A nanobody against a fructose IIA protein: asking what each substitution does

The target is the PTS system fructose IIA component from Lactobacillaceae, possibly one domain of it: MKNIQTIITGHGKYATGIRSAIELLAGPQDSFKYIDFSEGMSEEDLTREFNKNINTKLTLIFCDLVGGTPYKVAAKLAFENKNIKVVAGCNLASLLETIFNQYNSLDNYANELVKISKMGTQILELDDISSENEISKDGI
The binder is a nanobody of 113 residues, which begins as: QVQLQESGGGLVQAGGSLRLSCAASGNTEGTYVIGWYRQAPGKEREFVAAILKGDITIYADSVKGRFTISRDNAKNTVYLQMNSLKPEDTAVYYCASGNGDYWGQGTQVTVSS

The two are predicted to dock like this:
Amino acid sequence: MKNIQTIITGHGKYATGIRSAIELLAGPQDSFKYIDFSEGMSEEDLTREFNKNINTKLTLIFCDLVGGTPYKVAAKLAFENKNIKVVAGCNLASLLETIFNQYNSLDNYANELVKISKMGTQILELDDISSENEISKDGI
Amino acid sequence: QVQLQESGGGLVQAGGSLRLSCAASGNTEGTYVIGWYRQAPGKEREFVAAILKGDITIYADSVKGRFTISRDNAKNTVYLQMNSLKPEDTAVYYCASGNGDYWGQGTQVTVSS
């Protein structure tokens, strides 16, 4: 559990943007690494950045978009290394709510990130309308 | 439990083509990710190609532009079309589930000059 590292990655400043929010809300996280896929980087450049951080620890790679270049590079690494798991399309809340939790496997960690992301994604509902024009509830 | 079975290997001249098949049987529900790997004598097994959920395809650099992975969901079969084959493509080719828990027995591909 305490040996699981998280690599946050995405297009532009997605990773460093997430870093700024994480550090504001929860402080620096030694188990988090941040790799931006910046303008001018190749897939080979990104692979080198991942490899600088990948070791014998269990590693979750947290990608911005399914099917994007960071996702495809991460997926290739996961096919070569069973200590790597990949998620994509998860949100800031999933990282924040899992930061202090203990997980016994990458599968459990990845599943919780996805679950929390889905539960935390919502539309503001403004269906309590009180006005002279809202008579249908009583007049149906 | 899924079972994976490779077929389509054989002897081919350099520049030629082969099509490998990976047929899945048993409990295939939820088995959307299939990868191809290869192992040459005296070398470590290496990644070749994979097809992910949503038919996203991933290729090793050594095979990009020459190999194409595809699937036929009606037949529960994943294909590896190998074109412009080179002697260095000679290996035993394996298909595996995305989590690495289920592997086929392998099929030999030999590319002669």

The target belongs to the bacterial phosphotransferase system, which couples sugar uptake to phosphorylation. Structures and outcomes alike are computed here, not measured, so whether any of these designs really binds is unknown. Residues are numbered sequentially along each chain as shown, not by an antibody scheme.

Look first at the site. On the target, helices supply Glu43, Tyr71, Lys72, Ala75, Lys76, Phe79 and Glu80, while loops supply Val66 and Gly67. It is a mixed surface: an aromatic ring or two, surrounded by charge. In the starting model, the binder's Val33 (CDR1), Ala50 and Leu52 (CDR2) and Phe47 (framework) all meet target Phe79. Leu52 also reaches Tyr71, and Phe47 reaches Lys76 and Glu80. Ile56 lies against Gly67 and Lys72, and Ile58 against Lys72, Ala75 and Lys76. Two framework salt bridges frame the patch: binder Asp61 with target Lys76, and binder Lys64 with target Glu43.

Each step below changes the running best, which at first is the starting design.

Step 1. Thinking about I58W for the binder: is it worth it? Ile58, in CDR2, touches the target's Lys72, Ala75 and Lys76. Prediction: probably not; binding is predicted to fall, and the running best stays. The model finds no trustworthy placement for Trp58. Perhaps the much larger side chain does not fit where isoleucine does.

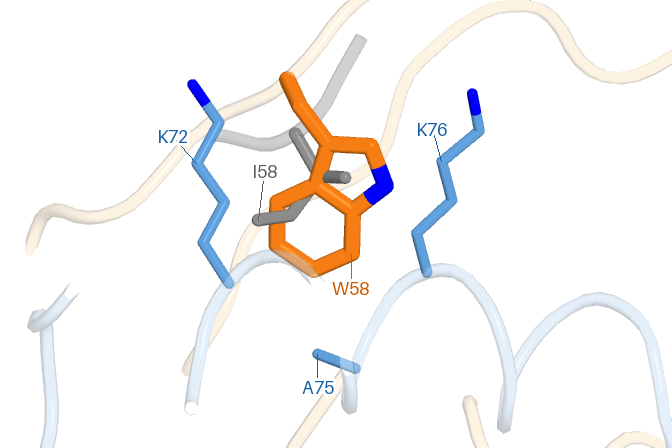
I58W in close-up, with the old side chain gray, the new one orange, and target residues Lys72, Ala75 and Lys76 blue. Throughout, dashed lines are the polar contacts of just the one model drawn; only those that persist from model to model count as bonds in the text.

Step 2. So if I introduce G30L in CDR1 and G100F in CDR3, does binding go down? Neither glycine has a steady contact with the target. Prediction: no, it holds about steady, and the pair is not carried forward. Leu30 still finds no steady partner, whereas Phe100 now lies against the target's Phe79 and Lys82. An added aromatic contact, it seems, need not bring a predicted gain.

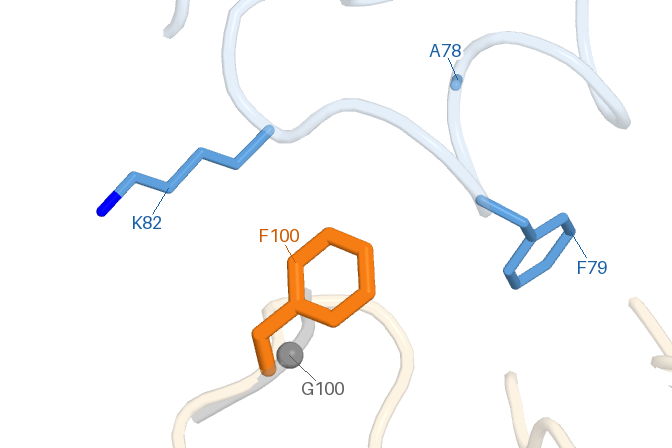
G100F in close-up, with target residues Ala78, Phe79 and Lys82.

Step 3. Does the trio G30L, I34M and G100F leave the target bound more firmly than the running best does? Ile34, in CDR1, has no steady target contact, and nor do the two glycines. Prediction: no, less firmly, so the running best stays. None of the three new side chains is placed with confidence. Since step 2 tries the other two without I34M and holds level, suspicion falls on Met34, though the contacts do not say why.

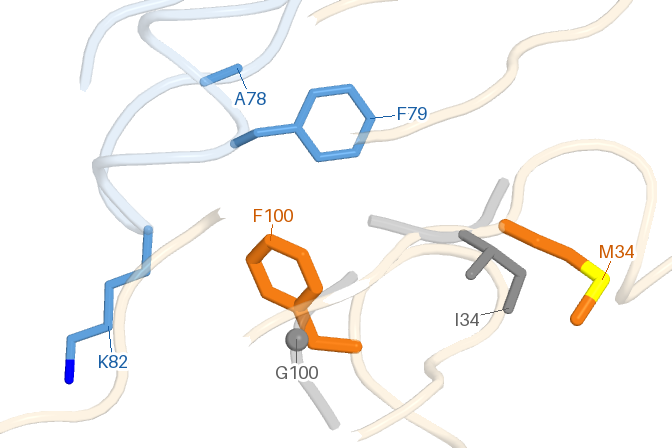
G100F and I34M in close-up, with target residues Ala78, Phe79 and Lys82.

Step 4. Is binding to the target preserved, improved or reduced following A50D and L52F, both in CDR2? Ala50 touches Phe79 on the target; Leu52 touches Tyr71 and Phe79. Prediction: reduced, and the running best is kept. Neither new residue settles into a reliable position. A charged aspartate may suit the neighborhood of a greasy phenylalanine poorly, but the two substitutions arrive together and cannot be judged apart.

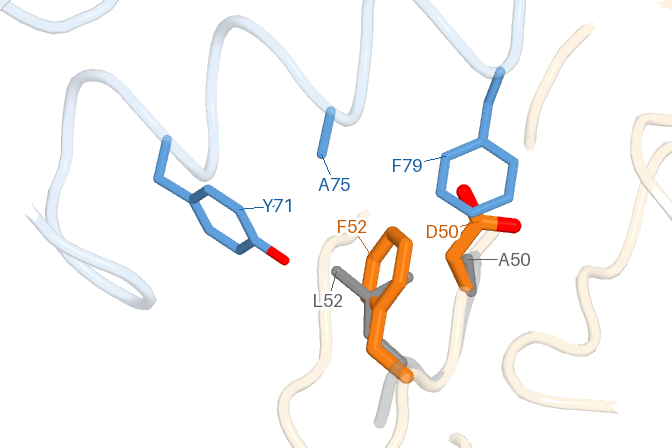
L52F and A50D laid onto the earlier design's pose, with target residues Tyr71, Ala75 and Phe79.

Step 5. Thinking about L52V together with G100I: worth it? Leu52 touches the target's Tyr71 and Phe79, while Gly100 has no steady contact. Prediction: probably not; weaker binding is expected, and neither change is kept. The model is unsure where Val52 and Ile100 sit. Valine is shorter than leucine and may fill the space less well, but Ile100 could equally be at fault.

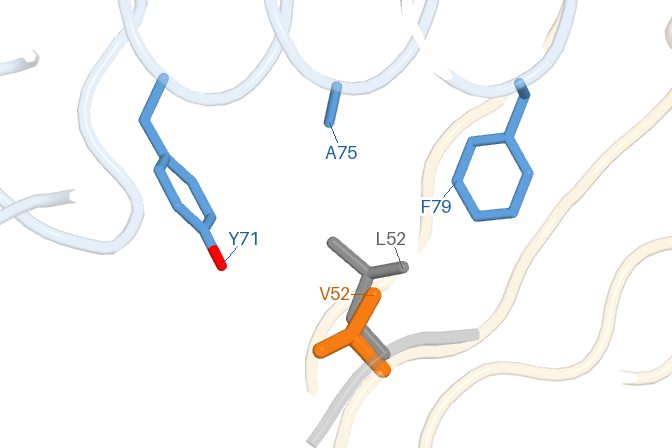
L52V laid onto the earlier design's pose, with target residues Tyr71, Ala75 and Phe79.

Step 6. If I introduce L52W alone, does binding go down? The leucine's partners are again Tyr71 and Phe79 of the target. Prediction: yes, it drops, and leucine stays in the running best. Trp52 has no dependable placement. Here the substitution stands by itself, so the predicted loss belongs to it; the likely reason is sheer size.

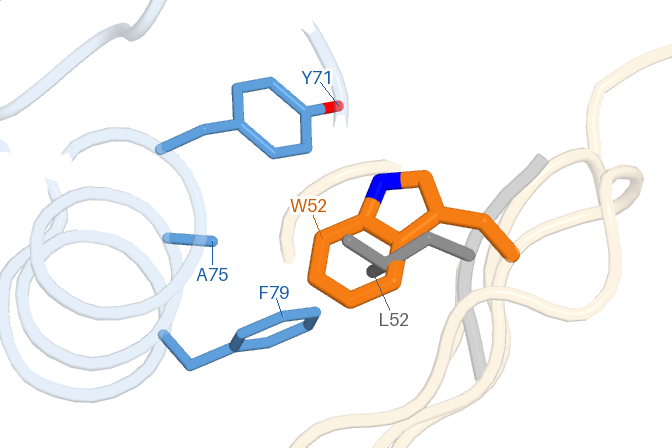
L52W laid onto the earlier design's pose, with target residues Tyr71, Ala75 and Phe79.

Step 7. I'm curious whether K53E, N99G and G100F together leave the target bound more firmly than the running best does. Lys53 is in CDR2, Asn99 and Gly100 in CDR3, and none has a steady target contact. Prediction: yes, more firmly, and all three become part of the running best. Phe100 now lies against the target's Phe79; Glu53 and Gly99 touch nothing steadily. The new aromatic contact may contribute, yet step 2 makes a similar one without a gain, so credit stays with the trio.

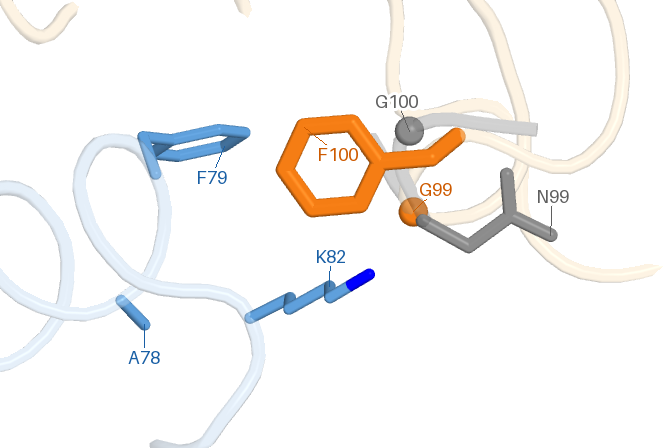
G100F and N99G in close-up, with target residues Ala78, Phe79 and Lys82.

Step 8. Is binding preserved, improved or reduced following Y32K? Tyr32, in CDR1, has no steady contact with the target. Prediction: improved, and Lys32 joins the running best. The lysine has no steady contact either. This is a single substitution, so the predicted gain is its own, but the contacts offer no explanation.

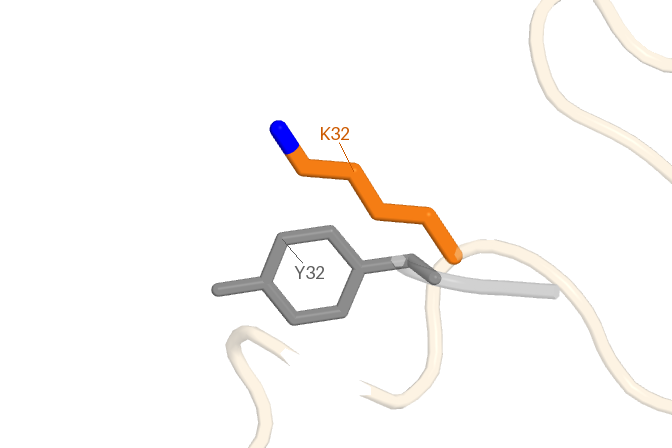
Y32K in close-up, with no target residue near enough to be drawn.

Step 9. Thinking about V33L: worth it? Val33, in CDR1, touches Phe79 on the target. Prediction: probably not; binding is predicted to fall, and valine is retained. Leu33 still meets Phe79, so the contact survives while the ranking slips. The extra bulk may be awkward here, although the contact list does not show it.

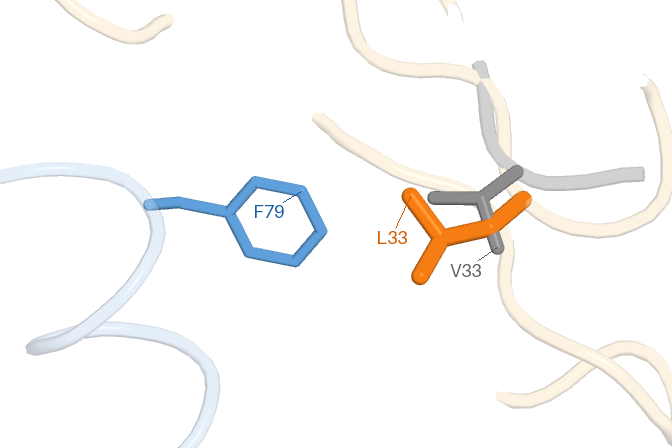
V33L in close-up, with target residue Phe79.

Step 10. If I introduce G99D and F100N in CDR3, does binding go down? Gly99 has no steady contact, and Phe100 in the running best now lies against the target's Lys82. Prediction: no, it goes up, and both substitutions are carried forward. Neither Asp99 nor Asn100 touches the target steadily. The hydrogen bond from the side chain of binder Tyr37 to the backbone of Phe79 is lost, while Ile58 gains contact with Phe79. That greasy contact may help offset the losses, but the pair is tested as one.

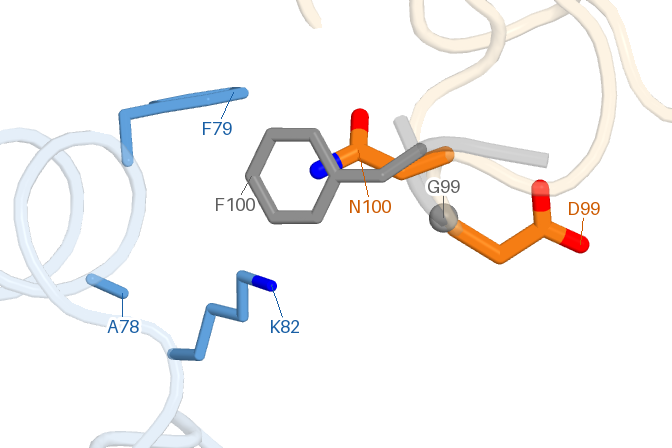
F100N and G99D in close-up, with target residues Ala78, Phe79 and Lys82.

Step 11. Does I58F leave the target bound more firmly than the running best does? Ile58 now touches four target residues: Lys72, Ala75, Lys76 and Phe79. Prediction: no, far less firmly, and isoleucine stays. Phe58 is given no reliable position. It is greasy too, so greasiness alone seems not to be enough; the flat, larger ring may not fit.

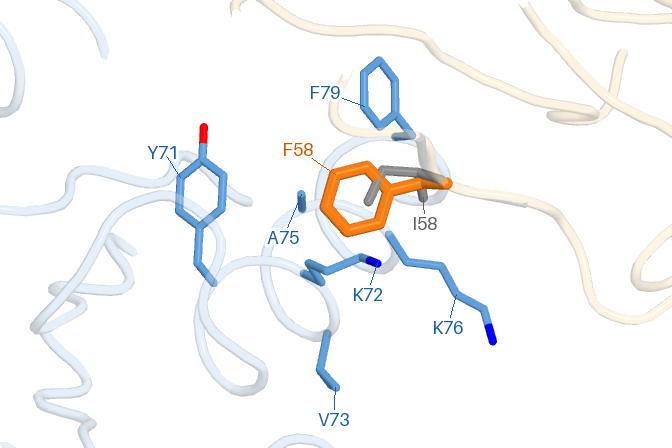
I58F laid onto the earlier design's pose, with target residues Tyr71, Lys72, Val73, Ala75, Lys76 and Phe79.

Step 12. Is binding preserved, improved or reduced following I58Y? The isoleucine has the same four partners as in step 11. Prediction: reduced, and by a wide margin, so the running best is unchanged. Tyr58 cannot be placed with any certainty. As with tryptophan and phenylalanine, a bulky aromatic side chain probably exceeds the room available.

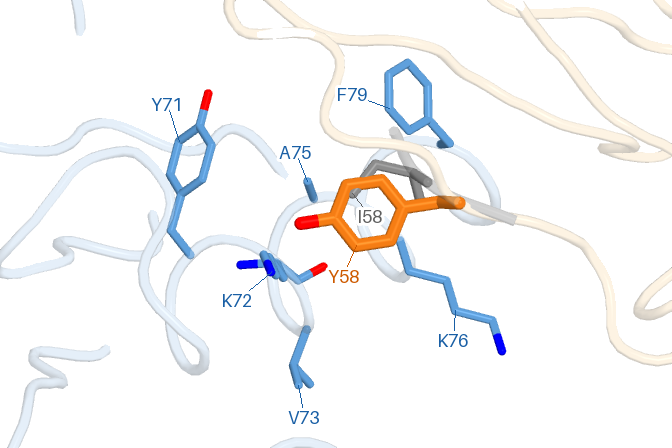
I58Y in close-up, with target residues Tyr71, Lys72, Val73, Ala75, Lys76 and Phe79.

Step 13. Thinking about L52N with I58Q: worth it? Leu52 touches the target's Tyr71 and Phe79, and Ile58 touches Lys72, Ala75, Lys76 and Phe79. Prediction: probably not; a large fall in binding is predicted, and both original residues stay. The model commits to no position for Asn52 or Gln58. Polar side chains likely make poor substitutes for greasy ones beside Phe79, though how the loss divides between them is unknown.

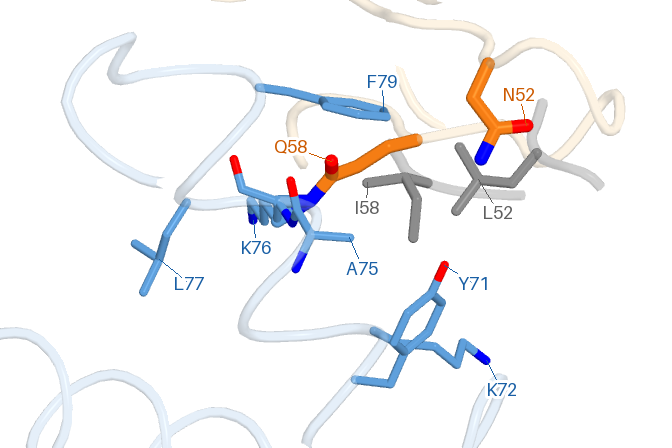
I58Q and L52N in close-up, with target residues Tyr71, Lys72, Ala75, Lys76, Leu77 and Phe79.

Step 14. If I introduce I34T, I58V and D99R, does binding go down? Ile34 and Asp99 have no steady target contact, while Ile58 has its four partners. Prediction: yes, it drops, and none of the three is kept. Val58 holds on to Lys76 alone. Arg99 forms a salt bridge with the target's Asp107 but also sits near Lys85, a like charge; Thr34 touches nothing steadily. The smaller valine's lost contacts may matter, but three changes share the result.

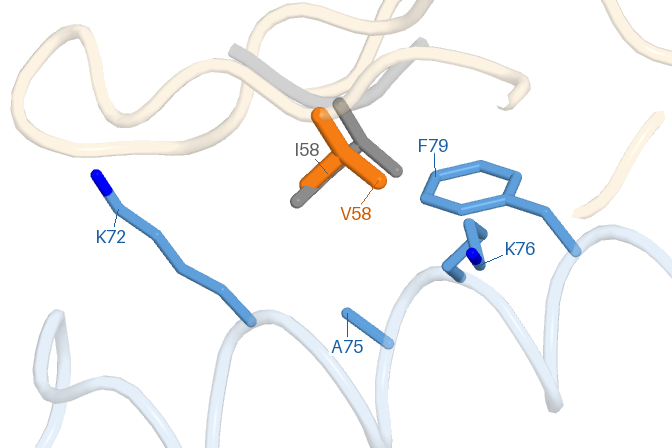
I58V in close-up, with target residues Lys72, Ala75, Lys76 and Phe79.

Step 15. Do D99G and N100G leave the target bound more firmly than the running best does? Neither Asp99 nor Asn100 has a steady contact. Prediction: no, about as firmly, so the running best stands. The two glycines have no steady contact either, which fits the level result. It also suggests that the gain in step 10 owes more to removing Phe100 than to aspartate or asparagine in particular.

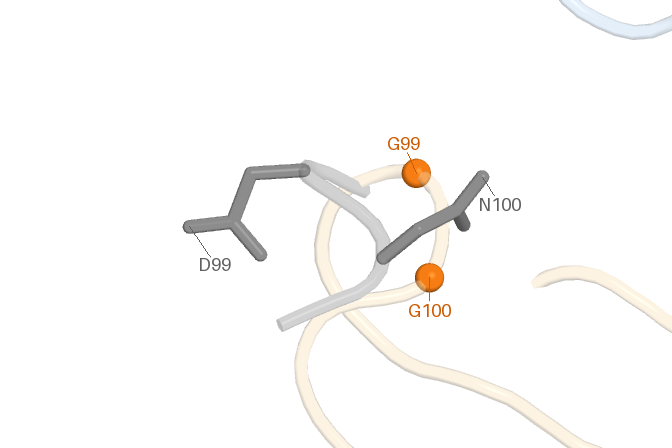
D99G and N100G in close-up, with no target residue near enough to be drawn.

Step 16. Is binding preserved, improved or reduced following L52Y? Leu52 still touches Tyr71 and Phe79 of the target. Prediction: reduced, and heavily, so leucine remains. Tyr52 gets no convincing placement. Like tryptophan in step 6, it is a larger aromatic side chain, and size is again the likely trouble.

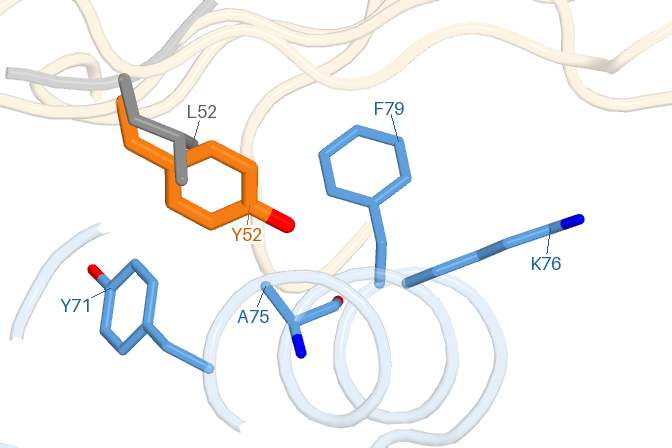
L52Y in close-up, with target residues Tyr71, Ala75, Lys76 and Phe79.

Step 17. Thinking about Y59R in CDR2: worth it? Tyr59 makes only a faint contact with the target's Lys76. Prediction: probably not; binding is predicted to weaken, and tyrosine is kept. Arg59 has the same faint contact, while neighboring Ile58 loses Phe79. Placing a positive charge near the positive Lys76 may be unfavorable.

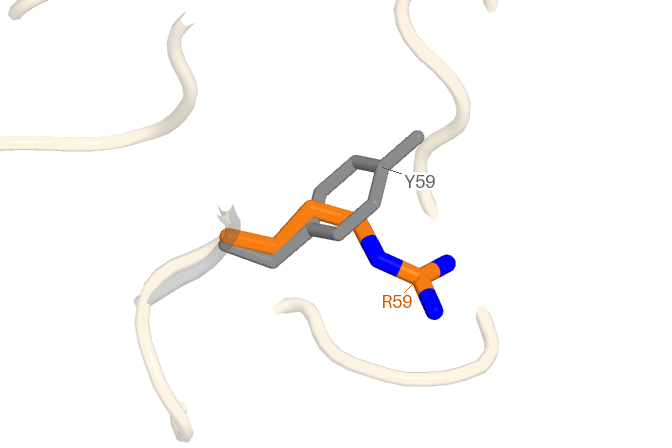
Y59R in close-up, with no target residue near enough to be drawn.

The overall best is therefore the design reached in step 10, carrying Y32K, K53E, N99D and G100N relative to the start: QVQLQESGGGLVQAGGSLRLSCAASGNTEGTKVIGWYRQAPGKEREFVAAILEGDITIYADSVKGRFTISRDNAKNTVYLQMNSLKPEDTAVYYCASGDNDYWGQGTQVTVSS

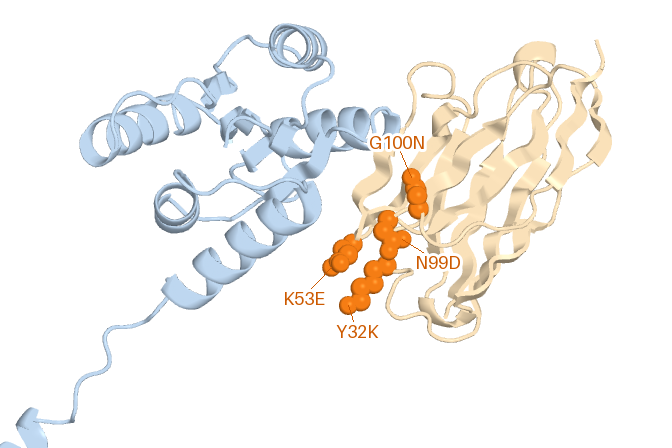
The whole final complex, target pale blue and binder pale orange, with the side chains that differ from the start as orange spheres.

It is predicted to bind far better than the starting design, though its modelled interface earns only moderate confidence. Its direct contacts change little: Ile58 gains Phe79 and Phe47 loses Lys76. Much of the predicted improvement thus comes from positions without steady target contacts, and remains unexplained.

So what does this target want from a binder? The predictions favor a compact, greasy cluster around the target's Phe79: Val33, Phe47, Ala50, Leu52 and Ile58, with Ile56 alongside at Gly67 and Lys72. At position 58 they favor isoleucine: tryptophan, phenylalanine and tyrosine each lose on their own, while glutamine and valine lose in company. At position 52 they favor leucine: tryptophan and tyrosine fail alone, and phenylalanine, valine and asparagine fail in combinations. At position 33, valine is preferred to leucine. Position 50 is tested only alongside a change at 52, so the case against aspartate there is tentative.

Around that cluster, the models pair opposite charges: a negative side chain at 61 for Lys76 and a positive one at 64 for Glu43. Neither is ever varied, so their importance is inferred from contacts alone. Arginine at 59, near Lys76, is best avoided. Away from the contacts, lysine at 32 is favored over tyrosine, and glutamate at 53 comes with a gain it shares with other changes. At 99 and 100, small or polar residues do as well as anything tried, and a phenylalanine at 100 finds contacts without a clear benefit. The broad lesson is to keep the greasy center snug and not to assume that a bigger side chain, or one more contact, means stronger predicted binding.